Side-chain swaps in a nanobody directed at a YokE-like PH domain

The starting design is a 119-residue nanobody that lays its CDR3 loop alongside a strand of the target, a YokE-like PH domain-containing protein from Bacillaceae. All structures and effects on binding described here are computed predictions, not measurements.

Target sequence: MKKLESVLFPGEYIKTKIAGTFEVKEKTGIEYKFGEFLATNKRLIWYTKYPFAHEEVEIHNYSEISRVDIDYSFFTFNSGVSMKIKWASHGDRQFFFENLNELIH

Starting design: EVQLVESGGGVVQPGGSLRLSCAASGFIFRDWDMYWYRQAAGIERELIASIKSGGATNYVDSVKGRFTISRDNSENTMYLQMNSLRAEDTGLYYCAASYTSGNRINIYWGQGTLVTVSS

This is the structural model for those sequences.
Amino acid sequence: MKKLESVLFPGEYIKTKIAGTFEVKEKTGIEYKFGEFLATNKRLIWYTKYPFAHEEVEIHNYSEISRVDIDYSFFTFNSGVSMKIKWASHGDRQFFFENLNELIH
Amino acid sequence: EVQLVESGGGVVQPGGSLRLSCAASGFIFRDWDMYWYRQAAGIERELIASIKSGGATNYVDSVKGRFTISRDNSENTMYLQMNSLRAEDTGLYYCAASYTSGNRINIYWGQGTLVTVSS
Repeated sequence: MKKLESVLFPGEYIKTKIAGTFEVKEKTGIEYKFGEFLATNKRLIWYTKYPFAHEEVEIHNYSEISRVDIDYSFFTFNSGVSMKIKWASHGDRQFFFENLNELIH
Repeated sequence: EVQLVESGGGVVQPGGSLRLSCAASGFIFRDWDMYWYRQAAGIERELIASIKSGGATNYVDSVKGRFTISRDNSENTMYLQMNSLRAEDTGLYYCAASYTSGNRINIYWGQGTLVTVSS
């Protein structure tokens, strides 16, 4: 199964990505999700793959992100939901969060 | 359960024609966007044609004028008519379907059907 490149806009390219286990903290509690964040020159993409040749992509504008914390490896949406990488299976966490911080400004 | 089953692939001489079919089930076909992708050996899968739920079509330059995508909503089937085939059209052809709900895009893939253009 090939990459998310099939959903990218013309001129859109992936600047950095990180895959692994994310701690999702909300008002109602904490849950853990497995997948990949791809930061492109235009937007932040969440990608996950399900059984039976099914892929799911969530699209987030950079304007939806209120804070990036490079030292503690998390970012927060305007909604208050935070995403923290707990275990990285692929990618460099410092590089990802540095780039994400630059992209939201 | 969403299923996409491609058929119509085969071996054809340069300049020949083939018609591919993608039989779909498990979703409201008329509401979904449909796509043809191809993958040649050693190359990433590439989008070659799309047809939106409303019928609007799009093609990459390399197939424009030679390939025609169509859909029959009464038969839940998408087609690719391939004319003036070239050796570089050889590859595995995949049907794909997508549905967008809010900020989520769900993508489903078929297994592919092989097209070989050779003399």

Numbering is sequential along each chain and follows no antibody scheme. Binder residues Asn103, Ile105, Ile107 and Trp109 pair, backbone to backbone, with target Ile59, Val57, Glu55 and Ala53, respectively. Between them, Arg104 forms salt bridges with target Glu56 and Glu58, while Asn106 and Tyr108 hydrogen-bond to target His54. The framework meets the target's N-terminal helix, where binder Tyr37 hydrogen-bonds to Ser6 and binder Glu44 rests against Lys2, near the like charge of Glu5.

Variant 1. Ile107Val is predicted to be tolerated, with no clear change, and the starting design is kept. The backbone hydrogen bond to target Glu55 survives, although binder Glu44 no longer rests against target Lys2. Valine is smaller than isoleucine but also hydrophobic and β-branched, which probably lets it fill the same role in the strand.

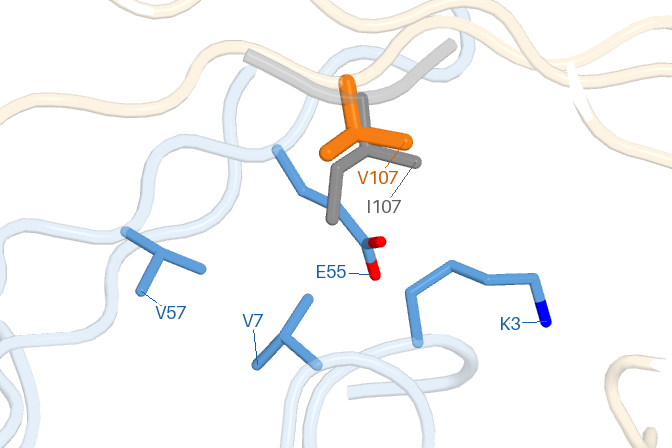
Ile107Val near target Lys3, Val7, Glu55 and Val57, with the old side chain gray, the new one orange and target residues blue. These views use one predicted model apiece and draw its polar contacts as dashes; only those that persist from model to model count as bonds in the text.

Variant 2. Asn106Asp is predicted to be advantageous and gives the best design so far. Like asparagine, aspartate lies against target His54 and hydrogen-bonds to it; elsewhere, binder Arg104 loses its salt bridge to target Glu58. These contacts do not explain the gain, though a carboxylate may be a better partner for histidine than a neutral amide.

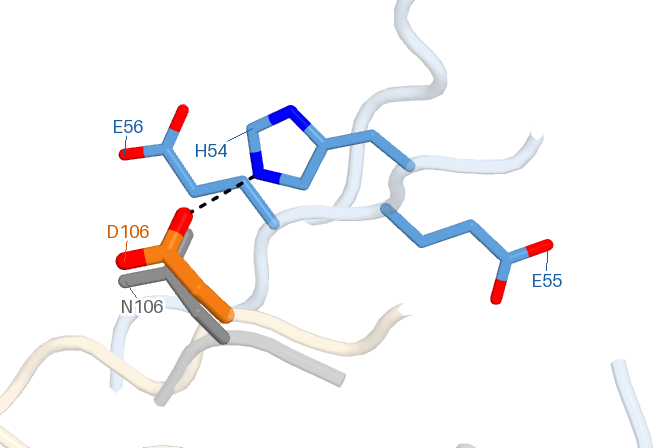
Asn106Asp beside target His54, Glu55 and Glu56.

Variant 3. Arg104Lys, predicted to be advantageous, is carried forward with Asp106. Arginine lies across target Glu56 and Glu58 but by now forms a salt bridge only with Glu56, whereas lysine contacts and pairs with Glu58. That pairing may suit this position better, even though binder Asp106 loses its packing against target His54 and now sits near the negative charge of Glu56.

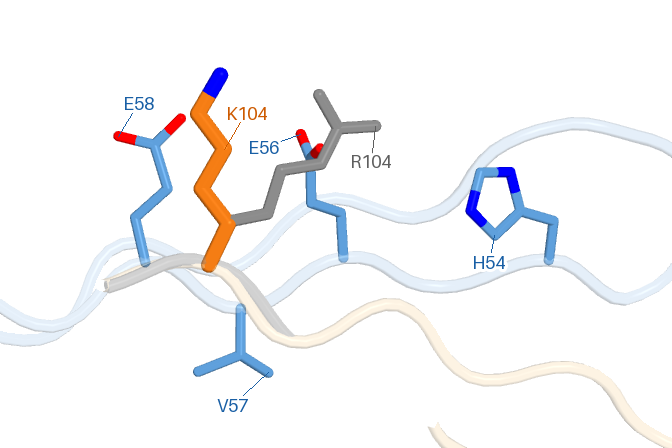
Arg104Lys with target His54, Glu56, Val57 and Glu58.

Variant 4. Ile107Gln is predicted to be severely damaging, so isoleucine stays. In the best design so far, Ile107 leans on target Lys3. Glutamine keeps the backbone bond to target Glu55 but gives up that contact, and binder Glu44 loses its packing against target Lys2. A polar amide is probably a poor substitute for a hydrophobic group between the target's helix and strand.

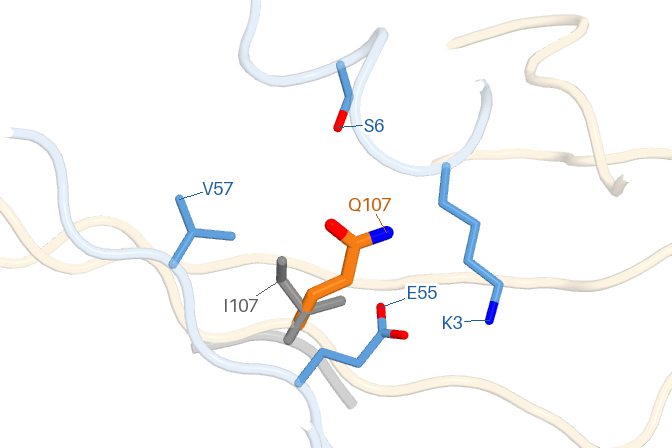
Ile107Gln among target Lys3, Ser6, Glu55 and Val57.

Variant 5. For Lys104His the predicted effect is damaging, and lysine is retained. Histidine touches target Glu56 and Glu58, but the salt bridge to Glu58 disappears. Shorter and mostly uncharged at neutral pH, it seems unable to replace a full positive charge over this acidic surface.

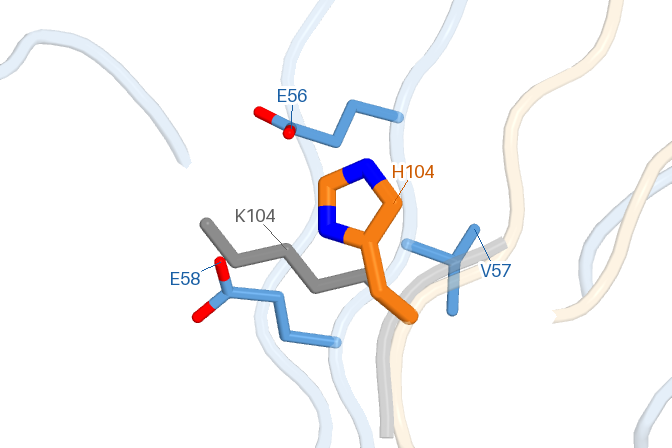
Lys104His alongside target Glu56, Val57 and Glu58.

Variant 6. Asp106Ala is predicted to be damaging and is not kept. Alanine only grazes target His54, Glu55 and Glu56, and the hydrogen bond to His54 is gone. Binder Ile107 also parts from target Lys3, which now lies near the like charge of binder Arg45. These changes apparently outweigh any relief from removing a negative charge beside Glu56.

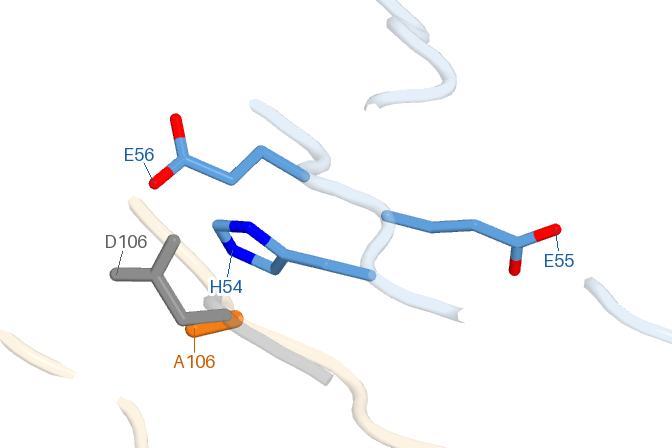
Asp106Ala next to target His54, Glu55 and Glu56.

Variant 7. With Ile107Tyr, a swap predicted to be tolerated without clear benefit, the best design so far stands. Tyrosine keeps the backbone bond to target Glu55 and trades contact with target Lys3 for packing against Val7 and Val57 and a hydrogen bond to Ser6. Binder Asp106 also settles back against target His54. The site seems to have room for a largely nonpolar ring, but the added contacts bring no net gain.

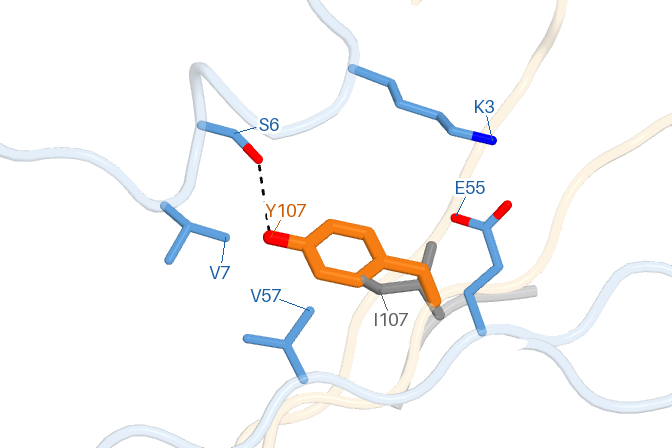
Ile107Tyr among target Lys3, Ser6, Val7, Glu55 and Val57.

Variant 8. Ile107Asn is predicted to be highly damaging and is discarded. Isoleucine contacts target Lys3 and pairs with Glu55, but the variant cannot be placed reliably on the target, so its own contacts are unknown. Taken with valine, tyrosine and glutamine, the result suggests that hydrophobic character matters more here than size.

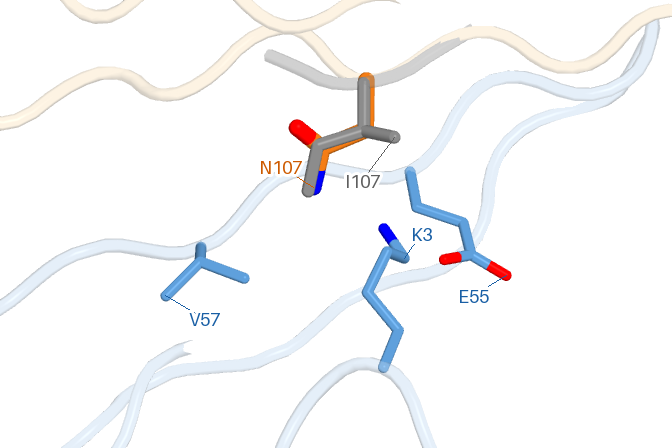
Ile107Asn laid onto the earlier design's pose, with target Lys3, Glu55 and Val57.

Variant 9. The predicted effect of Asn103Phe is severely damaging, and asparagine remains. Asn103 holds the backbone of target Ile59 through both its own backbone and its side chain. A phenyl ring cannot supply that side-chain hydrogen bond, a plausible cause of the loss, although the variant's modelled position is too uncertain to confirm it.

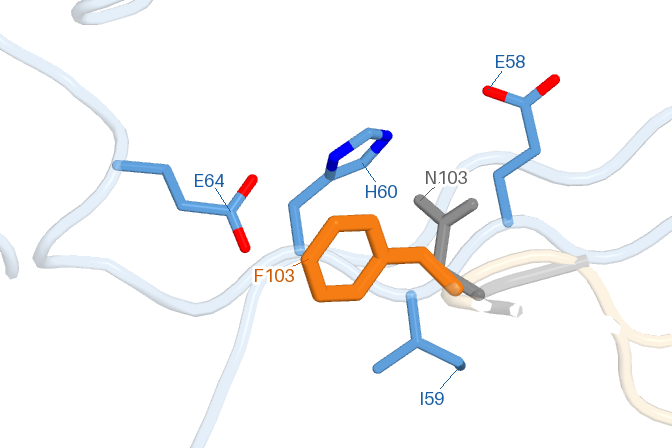
Asn103Phe with target Glu58, Ile59, His60 and Glu64.

Variant 10. Ile105Met is predicted to be damaging and is set aside. Both residues touch target Val7 and pair with the backbone of Val57, so the local contacts do not explain the result. Elsewhere, target Lys3 loses contact with binder Ile107 and lies near binder Arg45, while binder Asp106 regains packing against target His54. Flexible methionine may brace the strand less well than β-branched isoleucine.

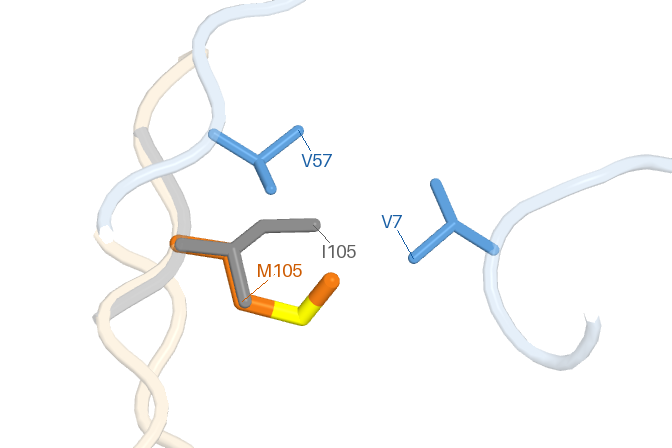
Ile105Met beside target Val7 and Val57.

Variant 11. Ser101Arg is predicted to be strongly advantageous, and it joins Lys104 and Asp106 in the best design so far. Serine has no lasting contact with the target, whereas arginine reaches Glu56 and forms a salt bridge. This probably helps by supplying the partner that Glu56 lost with Arg104Lys. At the target helix, binder Tyr35 now touches Ser6, and binder Tyr37 and Glu44 hydrogen-bond to the backbones of Lys3 and Lys2, respectively, although binder Ile107 leaves Lys3.

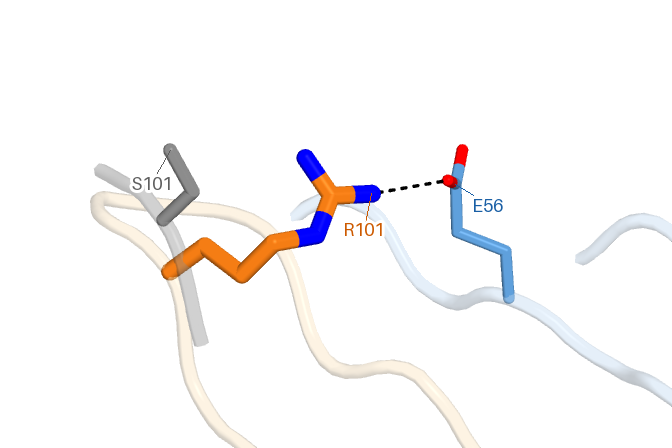
Ser101Arg with target Glu56.

Variant 12. Ile105Met, now in the presence of Arg101, is predicted to be severely damaging, so Ile105 is kept. Isoleucine here nestles against both target Val7 and Val57. Methionine loses this packing and retains only the backbone bond to Val57, while binder Trp109 gains contact with target Ala53. Having more hydrophobic packing to lose may explain why the swap costs more than in variant 10.

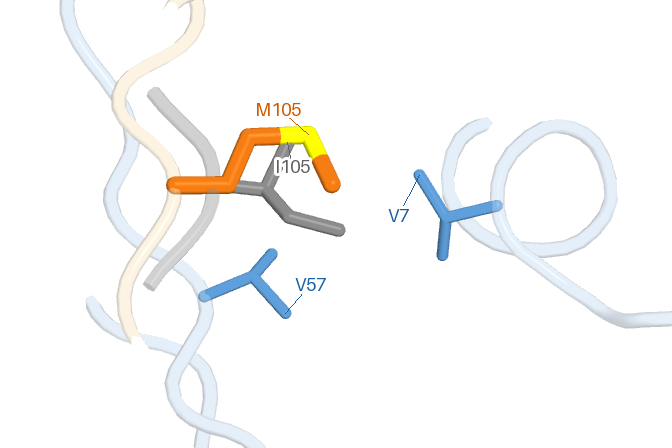
Ile105Met near target Val7 and Val57.

Variant 13. The reversion Asp106Asn is predicted to be damaging, and aspartate stays. Asparagine preserves the hydrogen bond and packing with target His54 and removes the like charge near Glu56. However, binder Arg101 loses its salt bridge to Glu56, and new packing of binder Trp109 against target Ala53 and Glu55 does not compensate. Since aspartate is also favored without Arg101, its advantage probably goes beyond preserving that bridge.

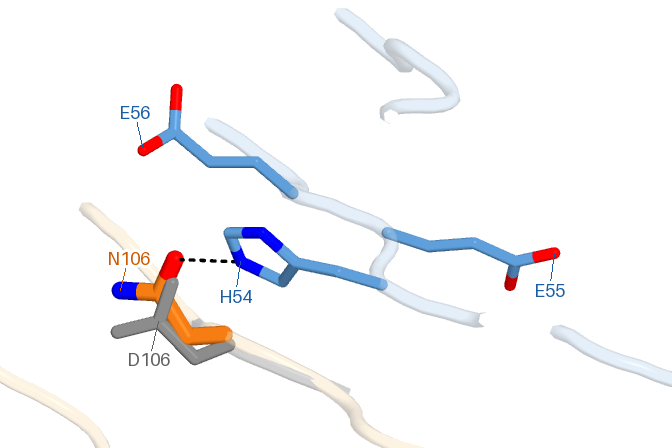
Asp106Asn beside target His54, Glu55 and Glu56.

Variant 14. Asn103Met, predicted to be highly damaging, is not carried forward. Backbone pairing with target Ile59 persists, but the side-chain hydrogen bond to it is lost. Binder Glu44 also loses its bond to target Lys2, binder Arg45 nears target Lys3, and binder Trp109 gains contact with target Ala53. As with phenylalanine, the likely fault is the missing amide.

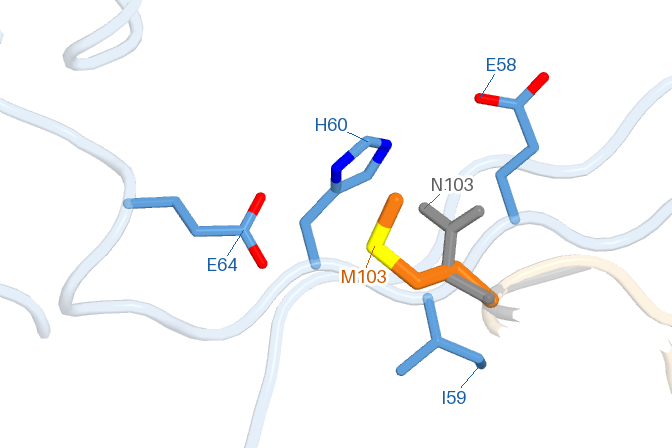
Asn103Met near target Glu58, Ile59, His60 and Glu64.

Variant 15. In CDR2, Gly54Asp is predicted to be tolerated and essentially neutral, leaving the best design so far unchanged. Neither glycine nor aspartate makes sustained contact with the target, which is presumably why the added charge matters little.

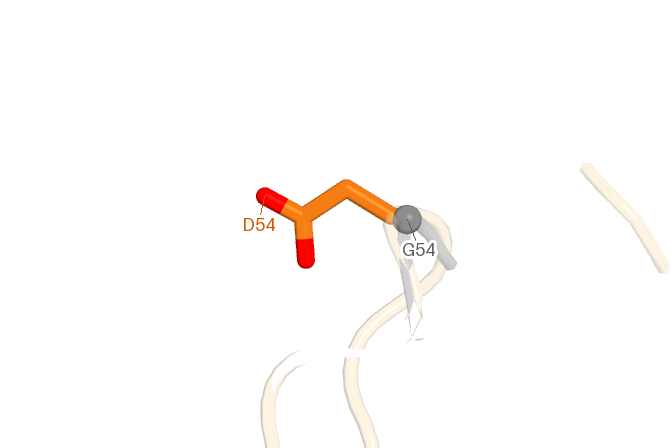
Gly54Asp, with no target residue close enough to be drawn.

Variant 16. Asp106Pro is predicted to be severely damaging and is dropped. No dependable arrangement of the complex emerges, so the new contacts cannot be read. Proline cannot reproduce aspartate's hydrogen bond to target His54, and its ring may also distort the backbone between binder Ile105 and Ile107. That would explain a greater cost than with alanine.

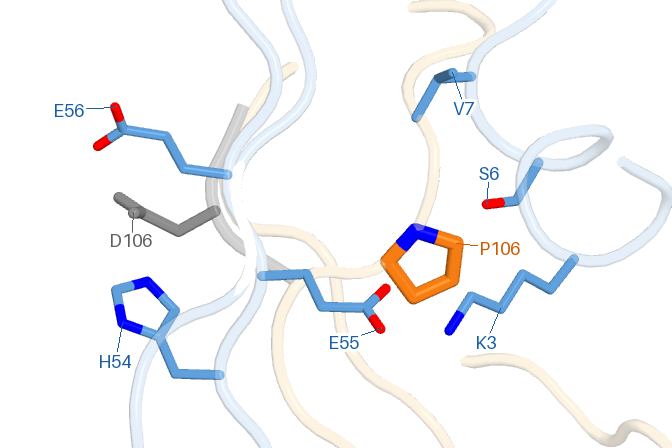
Asp106Pro superimposed on the earlier design's pose, with target Lys3, Ser6, Val7, His54, Glu55 and Glu56.

Variant 17. For Asn103Gly the prediction is strongly damaging, and Asn103 is retained. How this variant sits on the target is uncertain. Glycine removes the side chain that bonds to the backbone of target Ile59 and may loosen the loop. Because small and large replacements alike fare badly, the lost hydrogen bond is a likelier common cause than crowding.

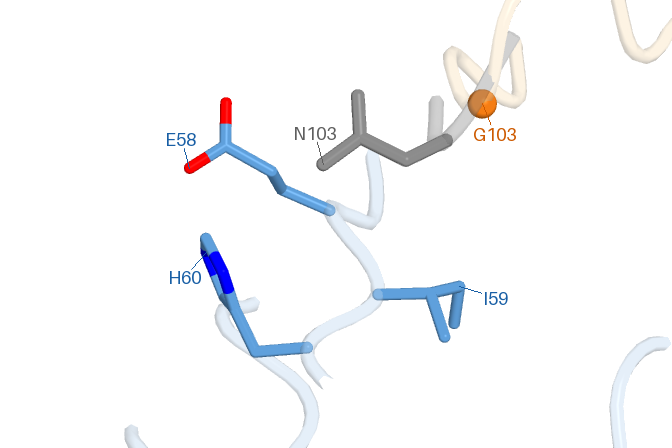
Asn103Gly laid onto the earlier design's pose, with target Glu58, Ile59 and His60.

The best design overall is variant 11, Ser101Arg+Arg104Lys+Asn106Asp. Together these swaps are predicted to be strongly advantageous over the starting design, and the interface is modelled with confidence.

Final design: EVQLVESGGGVVQPGGSLRLSCAASGFIFRDWDMYWYRQAAGIERELIASIKSGGATNYVDSVKGRFTISRDNSENTMYLQMNSLRAEDTGLYYCAASYTRGNKIDIYWGQGTLVTVSS

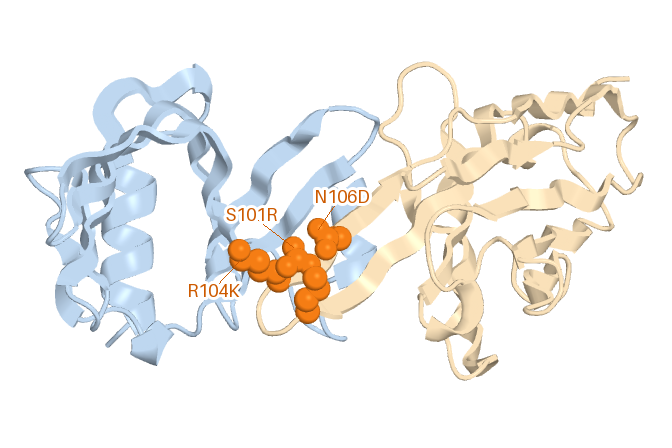
The whole final complex, with the target pale blue, the binder pale orange and the side chains changed by Ser101Arg+Arg104Lys+Asn106Asp as orange spheres.

Against this target, the predictions favor a binder strand that pairs with the backbone from target Ala53 to Ile59. Binder Tyr35, Tyr37, Glu44, Glu46 and Leu47 meet the adjacent helix, and Tyr108 and Trp109 extend the contact along the strand, but none of these is tested by a swap. The acidic target residues are best served by separate positive partners, binder Arg101 for Glu56 and binder Lys104 for Glu58, while target His54 favors aspartate at binder position 106.

The predictions also favor asparagine at binder position 103 to hold the backbone of target Ile59, isoleucine at 105 against target Val7 and Val57, and a largely hydrophobic residue at 107, whether isoleucine, valine or tyrosine. The changes to avoid are loss of the amide at 103, histidine at 104, methionine at 105, loss of the carboxylate at 106 (especially to proline), and polar amides at 107.